Side-chain swaps in a minibinder against a Bacteroidota transcriptional regulator

The target is a transcriptional regulator from Bacteroidota, possibly just one domain of it: MNTSHKPRTMTSTDNHRSCFDWGSNMQVIRKRNGEIAMTKSELVRFFGVTWRKLNYRLQTIMKSSNLHPDERCAGEEPVFINGQLKGYAPLYPLSIIIALSFLLSSTEAYLFRKYISRKLQTEAAIVTPIFLLGNTKN

The starting binder has 63 residues in three helices: QQSEIEKIIAIMVRALIEAVKKGDANALERLKELLKMLSKLPKEVAEDAIEAIERALKEVEKQ

Predicted structure:
């Protein structure tokens, strides 16, 4: 029997990737502690749009940008049905997710853009003072 | 860090400009929203993106 590798399942709490979801009062939350990477199915649910609308806007992003391969996709995630590997779902990185939110008209996309605006202002300000003050984290 | 923030901004700007060139009225409004957001960021992070958006908006006005 060849049991050289055990793939992670969708039910595991050890998933390294993070995704956005909706918390109480429609605030954006980040699930798990990894890098942001979301499947197309997760994006359809999160933004509250149709699969076809998401695909159309995703194609707009892919055609309108000279993206390196790692900017187009954050890897892939195995898909299991009844414990059997069915295939792999592409994962989309934060940059693509944010670009999608600006091309979508849903309430969820609007709320996400507001969340991102606040995060970018905070992160840009923090990074700038840290460099100016010479602080480092070990 | 700043490079990652700049990369995110560049992708947003390029995708929105393309959609505006195709006549997407919603994308035009999103581009104006993005311009407002960028004005709140440090200049060295947002300057190139602001110029790109302003050029694109002027091109739309020539139609």

The site is mostly helical. Its hydrophobic stretch includes the target's Ile61, Leu67, Ile98, Ala99, Phe102, Leu103 and Leu120, and its charged residues include Arg57, Glu71 and Arg113. The binder meets it with its first two helices and nearby loops. All structures and outcomes here are computed predictions, not laboratory measurements. Each variant is compared with its parent, the best design so far, and is dropped unless it improves on it.

According to the prediction, K7Y makes the binder worse at holding the target. The binder's Lys7, on the first helix, forms a salt bridge with the target's Glu71. Tyrosine removes the charge and adds a rigid ring, either of which may matter, but the variant has no reliable placement to inspect.

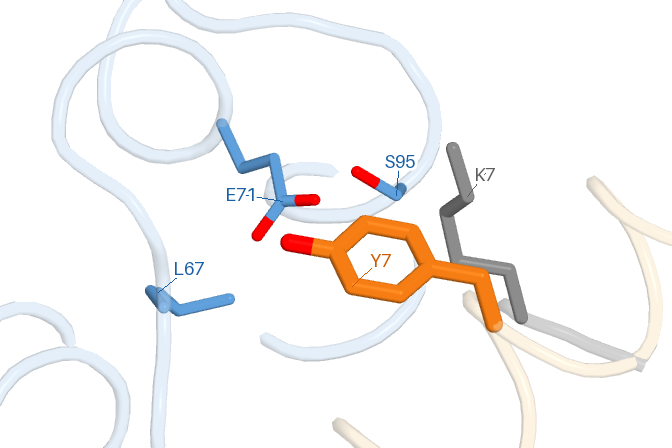
K7Y beside the target's Leu67, Glu71 and Ser95, with the old side chain gray, the new one orange and target residues blue. Only one of the repeated predictions is pictured each time, with dashes for its possible hydrogen bonds; the text counts only contacts that most of the models share.

M12W+K40Y greatly destabilizes the modelled complex. The binder's Met12 lies against the target's Ile98, Ala99 and Phe102, while Lys40, on the second helix, rests on the target's Gln121. No dependable pose emerges. Tryptophan may be too bulky for that hydrophobic patch, though the tyrosine could also contribute.

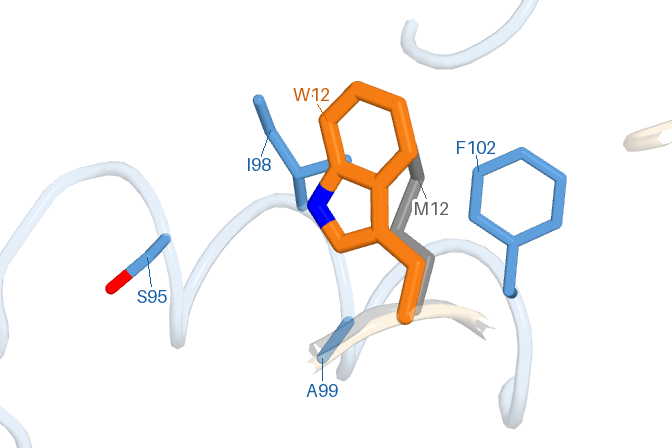
M12W with the target's Ser95, Ile98, Ala99 and Phe102.

With A19K, the binder is predicted to grip the target far worse. Its Ala19 only grazes the target's Leu103, and the lysine variant cannot be placed with confidence. A long, positive side chain is plausibly a poor neighbor for that leucine and the target's nearby Arg57.

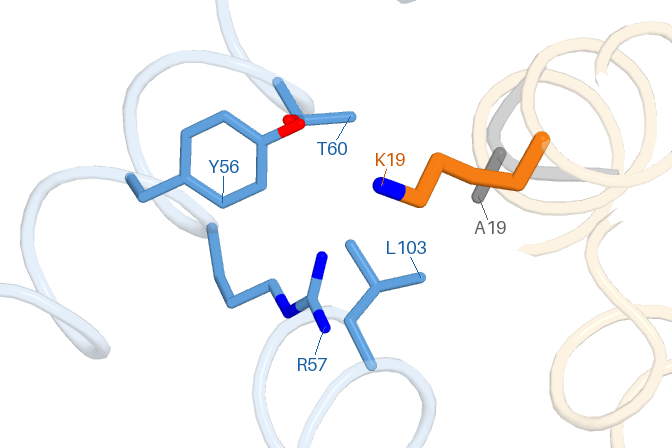
A19K with the target's Tyr56, Arg57, Thr60 and Leu103.

With D24P+M37E+L41Q, the computed affinity falls sharply, and the binding mode becomes uncertain. Proline cannot keep the salt bridge from the binder's loop residue Asp24 to the target's Arg57. The other swaps put polar groups where Met37 covers the target's Phe102, Ser117 and Leu120, and Leu41 covers its Leu120 and Gln121. Any of these could be costly.

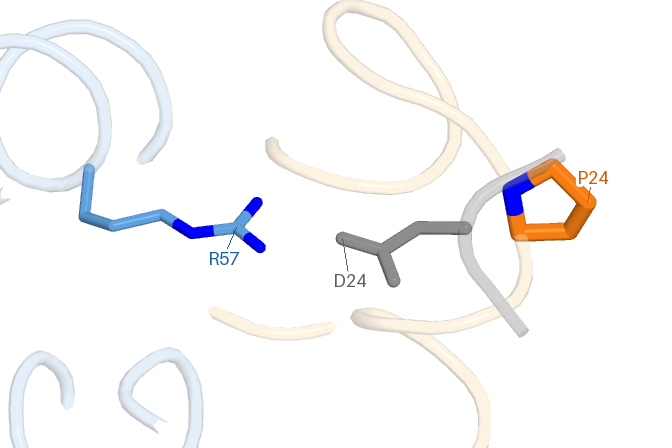
D24P near the target's Arg57, with the variant laid onto the parent's pose.

V60A is predicted to make the binder better at holding the target. Position 60, near the end of the binder's third helix, has no lasting contact with the target before or after, so contacts do not explain the gain. Alanine's preference for helices might help. This variant becomes the parent.

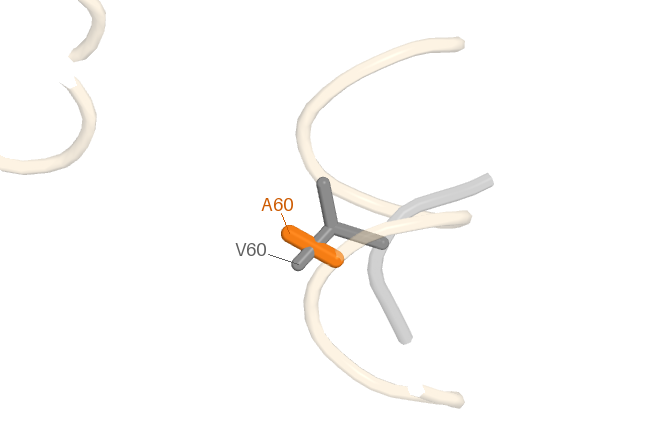
V60A, with no target residue close enough to draw.

E18N+A27I+E61A leaves the modelled complex essentially as stable as before. The binder's Glu18 touches the target's Thr60 and Ser64, whereas Asn18 keeps only Ser64 and hydrogen-bonds to its backbone. Ile27 newly reaches the target's Leu103, and binder position 61 stays clear of the interface. The binder's Ile11 gains the target's Glu71, but Lys7 loses its salt bridge and Arg14 leaves the target's Ser64. Gains and losses may cancel, and the parent stays.

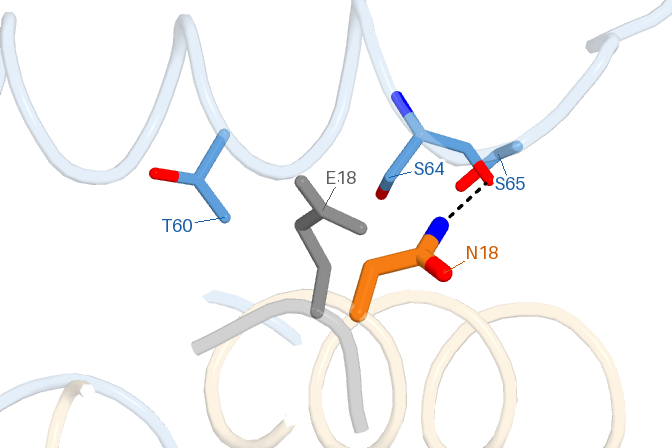
E18N with the target's Thr60, Ser64 and Ser65.

With I11F, the expected grip on the target is much worse. The binder's Ile11 sits against the target's Leu67, and phenylalanine yields no trustworthy pose. Both side chains are hydrophobic, so the likely problem is the size or shape of the ring.

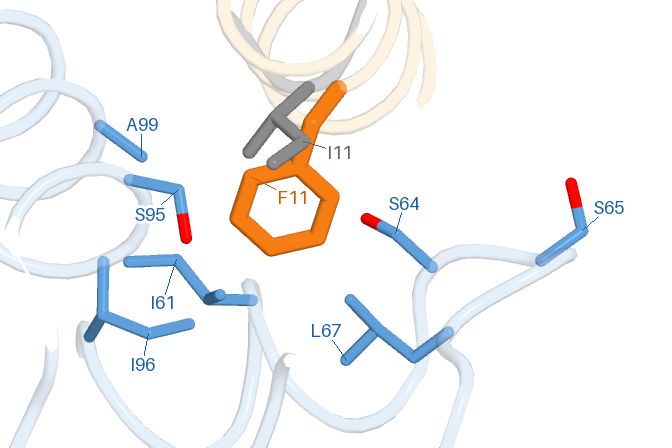
I11F among the target's Ile61, Leu67, Ser95, Ile96 and Ala99.

With Q1N+K7V, predicted affinity drops steeply. The binder's terminal Gln1 touches the target's Pro129, and asparagine shortens its reach. Valine removes the charge that pairs Lys7 with the target's Glu71. With the pose unresolved, the two effects cannot be separated.

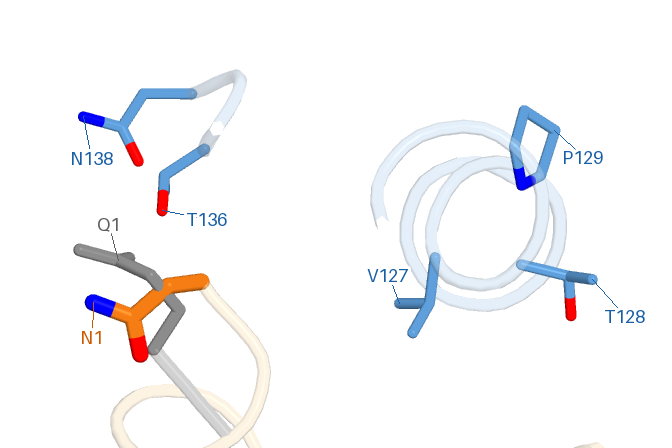
Q1N near the target's Val127, Thr128 and Pro129.

According to the prediction, Q1Y+R30Y+E33D makes the binder far worse at holding the target. Besides altering the terminus, it changes two second-helix residues: Arg30, which lies on the target's Phe102 and Arg113, and Glu33, which forms a salt bridge with Arg113. Tyrosine may fit poorly and aspartate may be too short, but no reliable pose confirms either idea.

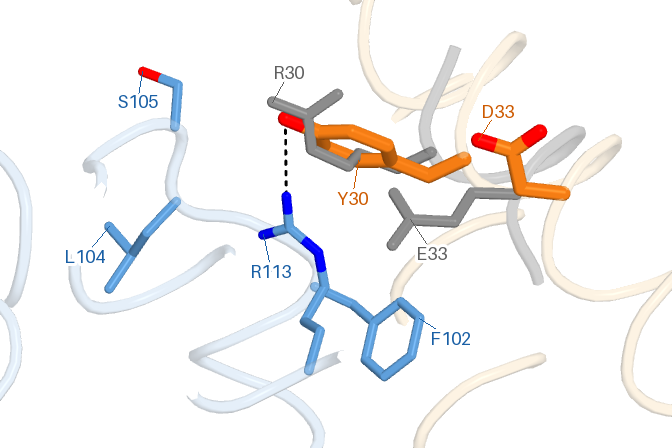
R30Y+E33D with the target's Phe102, Leu104, Ser105 and Arg113.

L16R+E33R strongly destabilizes the computed complex, leaving no well-defined placement. The first swap puts a charge where the binder's Leu16 meets the target's Phe102 and Leu103. The second turns attraction to the target's Arg113 into probable repulsion. Both are plausible causes.

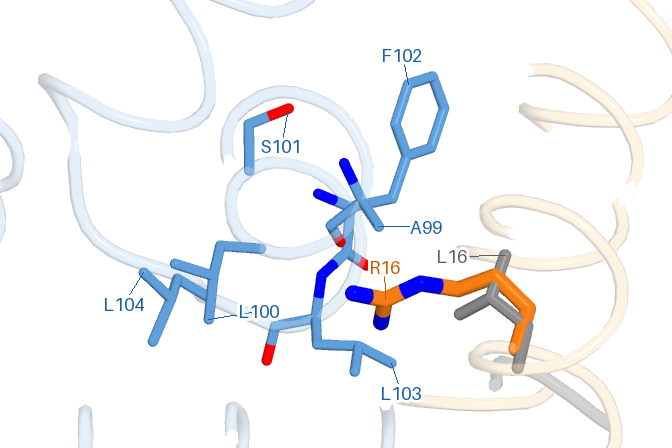
L16R near the target's Ala99, Phe102 and Leu103, with the variant laid onto the parent's pose.

With I8L+I11A+N26D, the modelled grip is far weaker and the pose uncertain. Leucine reshapes the contact of the binder's Ile8 with the target's Ser95 and Ile98, and alanine removes most of the side chain that reaches the target's Leu67. Asn26, which only brushes the target's Ser105, becomes acidic. Poorer first-helix packing is a reasonable guess.

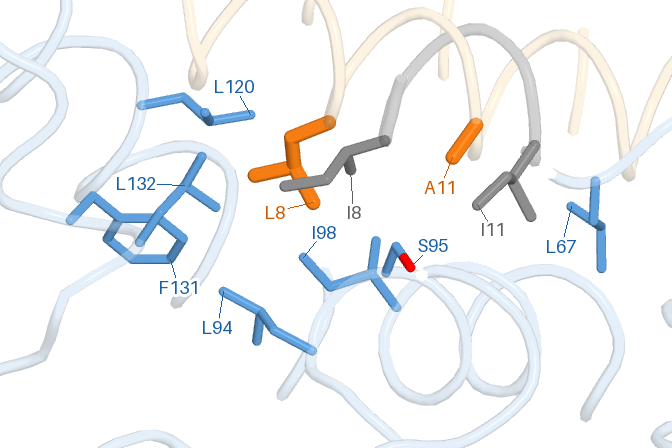
I8L+I11A with the target's Leu67, Leu94, Ser95 and Ile98.

With L16G+E18K+D24G, the expected affinity falls a long way, again without a convincing pose. The binder gives up the leucine on the target's Phe102 and Leu103, reverses a charge beside its Thr60 and Ser64, and loses the acid facing its Arg57. Glycine at 16 may also loosen the helix.

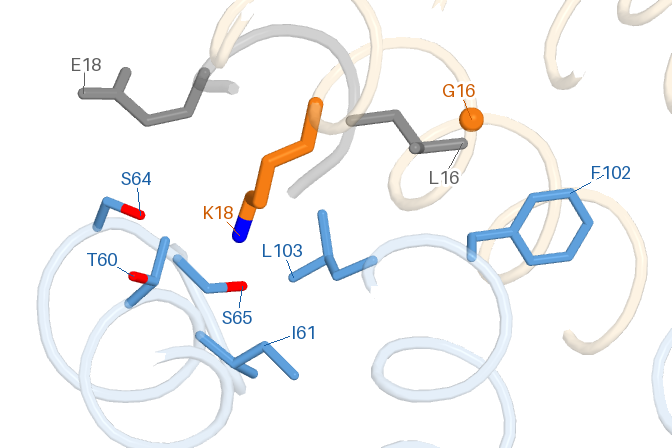
L16G+E18K with the target's Thr60, Ser64, Phe102 and Leu103.

The prediction has M12V+E61A making the binder far better at holding the target. The binder's Val12 touches the same target residues as Met12: Ile98, Ala99 and Phe102. Position 61 remains away from the interface. The binder's Arg30 gains hydrogen bonds to the backbone of the target's Phe102 and Leu104, while Leu16 loses the target's Leu103, Met37 its Leu120, and Lys7 its Glu71 salt bridge, which is evidently dispensable here. The compact valine may let the binder seat differently, although neither swap is tested alone. Both pass into the new parent.

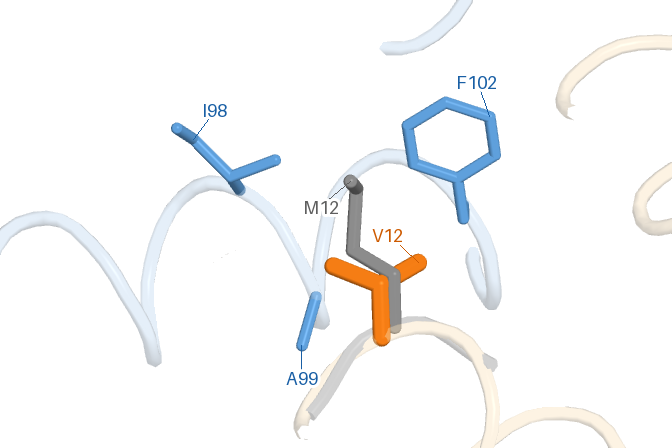
M12V with the target's Ile98, Ala99 and Phe102.

E4M+R30E+P42D severely destabilizes the predicted complex, and no clear pose remains. The binder's Glu4 touches the target's Leu133, and its Pro42 rests on the target's Ala124, where aspartate adds a charge. Glutamate at 30 might seem to suit the target's Arg113, but it cannot donate the hydrogen bonds that Arg30 makes to backbone carbonyls. That loss may contribute.

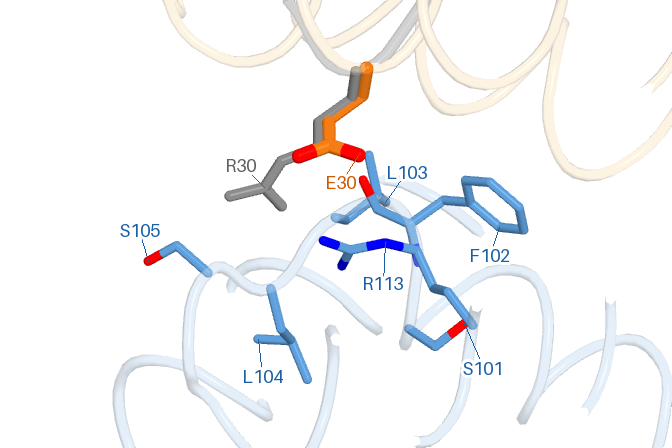
R30E with the target's Phe102, Leu104, Ser105 and Arg113.

With A15V+A19T+D24E, the binder is modelled to grip the target better. Val15 keeps alanine's contact with the target's Ile61 and adds Ala99, perhaps filling spare room. Thr19 still only skims the target's Thr60 and Leu103, and Glu24 preserves the salt bridge to its Arg57. The binder's Arg14 leaves the target's Ser64 for a salt bridge with Glu71 and a hydrogen bond to the Asn66 backbone. The binder's Ile11 trades the target's Leu67 for Ser95, and Ile8 loses the target's Ile98. The three swaps share the credit and are carried forward.

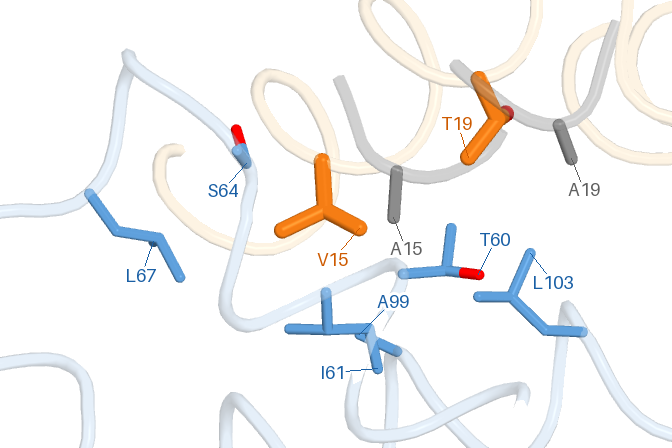
A15V+A19T with the target's Thr60, Ile61, Ala99 and Leu103.

With V15I+E24D+L41D, computed affinity falls markedly. The binder's Ile15 adds the target's Leu67 to its contacts and Asp24 still pairs with the target's Arg57, but Asp41 abandons the target's Leu120 and Gln121. The pose shifts: the binder's Leu16 regains the target's Leu103, while Arg30 loses its backbone hydrogen bonds. Since Asp24 served in earlier parents, the lost leucine or the larger residue at 15 seems the likelier cause.

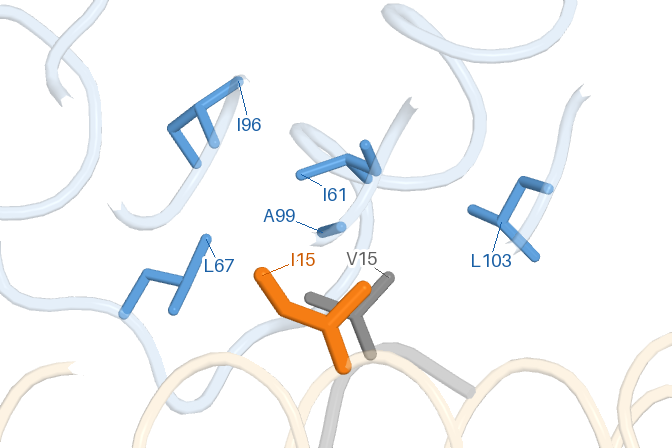
V15I with the target's Ile61, Leu67, Ile96, Ala99 and Leu103.

E24R, according to the prediction, makes the binder much worse at holding the target. The salt bridge to the target's Arg57 gives way to neighboring positive charges, and a regained contact between the binder's Ile11 and the target's Leu67 does not compensate. As a lone swap, this is the clearest evidence that charge matters at 24.

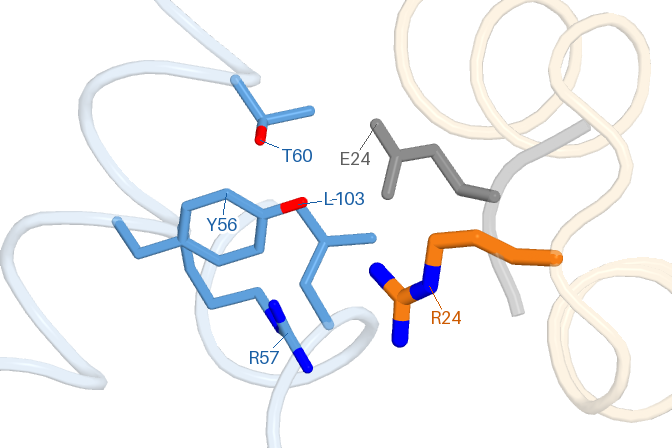
E24R with the target's Tyr56, Arg57, Thr60 and Leu103.

K22Y+R30F substantially destabilizes the modelled complex. The binder's Lys22 has only a glancing contact with the target's Lys63, and Tyr22 has none that persists. Phe30 lies against the target's Phe102 and Leu103 and removes the like charge beside its Arg113, but cannot hydrogen-bond to the backbone. The binder's Leu16 and Met37 also pick up the target's Leu103 and Ile116, respectively. The extra hydrophobic contact apparently does not replace arginine's hydrogen bonds, though the swap at 22 may share the blame.

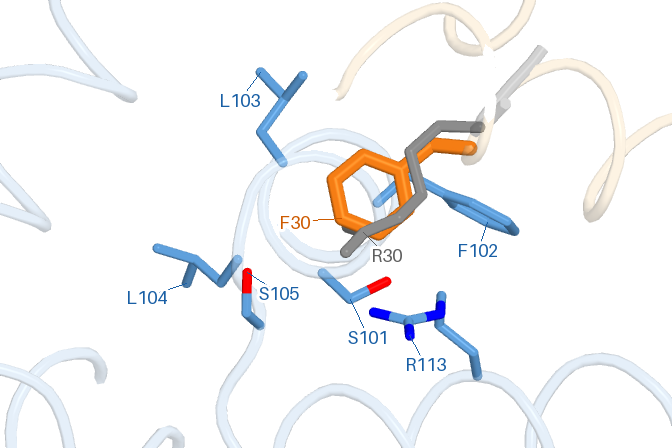
R30F with the target's Phe102, Leu103, Leu104 and Arg113.

The best design overall carries M12V+A15V+A19T+D24E+V60A+E61A. It has a confidently modelled interface and is predicted to bind far better than the start: QQSEIEKIIAIVVRVLIETVKKGEANALERLKELLKMLSKLPKEVAEDAIEAIERALKEAAKQ

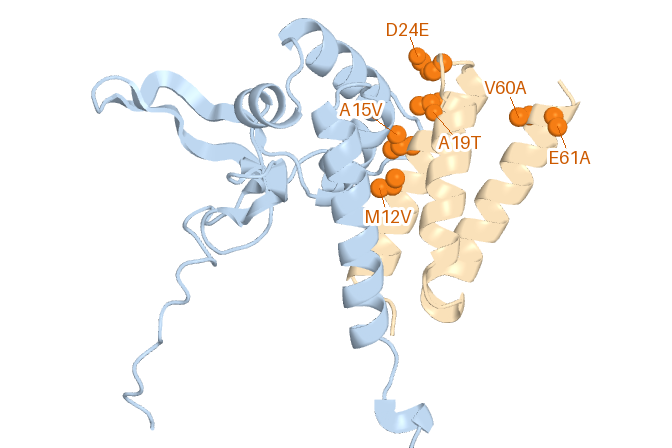
The whole final complex, with the target pale blue, the binder pale orange and side chains that differ from the start as orange spheres.

The predictions favor a binder that surrounds the target's Phe102 with aliphatic side chains: Val12, Leu16, Leu34 and Met37. Along the first helix they favor modest size, with Val12 reaching the target's Ile98, Val15 its Ile61 and Ala99, and Ile8 and Ile11 its Ser95. The binder's Leu41 and Pro42 extend the nonpolar contact to the target's Leu120 and Ala124. Position 19 accommodates a small residue, alanine or threonine.

Around this core, the favored polar residues on the binder are an acid at 24 for the target's Arg57, glutamate at 33 for its Arg113, and Arg14 for its Glu71 and Asn66 backbone. Arg30 looks worth keeping for its hydrogen bonds to the target's backbone, despite the like charge nearby.

Single swaps argue against aromatic rings at binder positions 7 and 11 and against positive side chains at 19 and 24. Combined swaps suggest, less firmly, avoiding tryptophan at 12, charged or polar residues at 16, 37 and 41, and replacement of Arg30. Added contacts alone do not ensure better predicted binding, so the predictions favor those that leave the salt bridge to Arg57 and the backbone hydrogen bonds intact.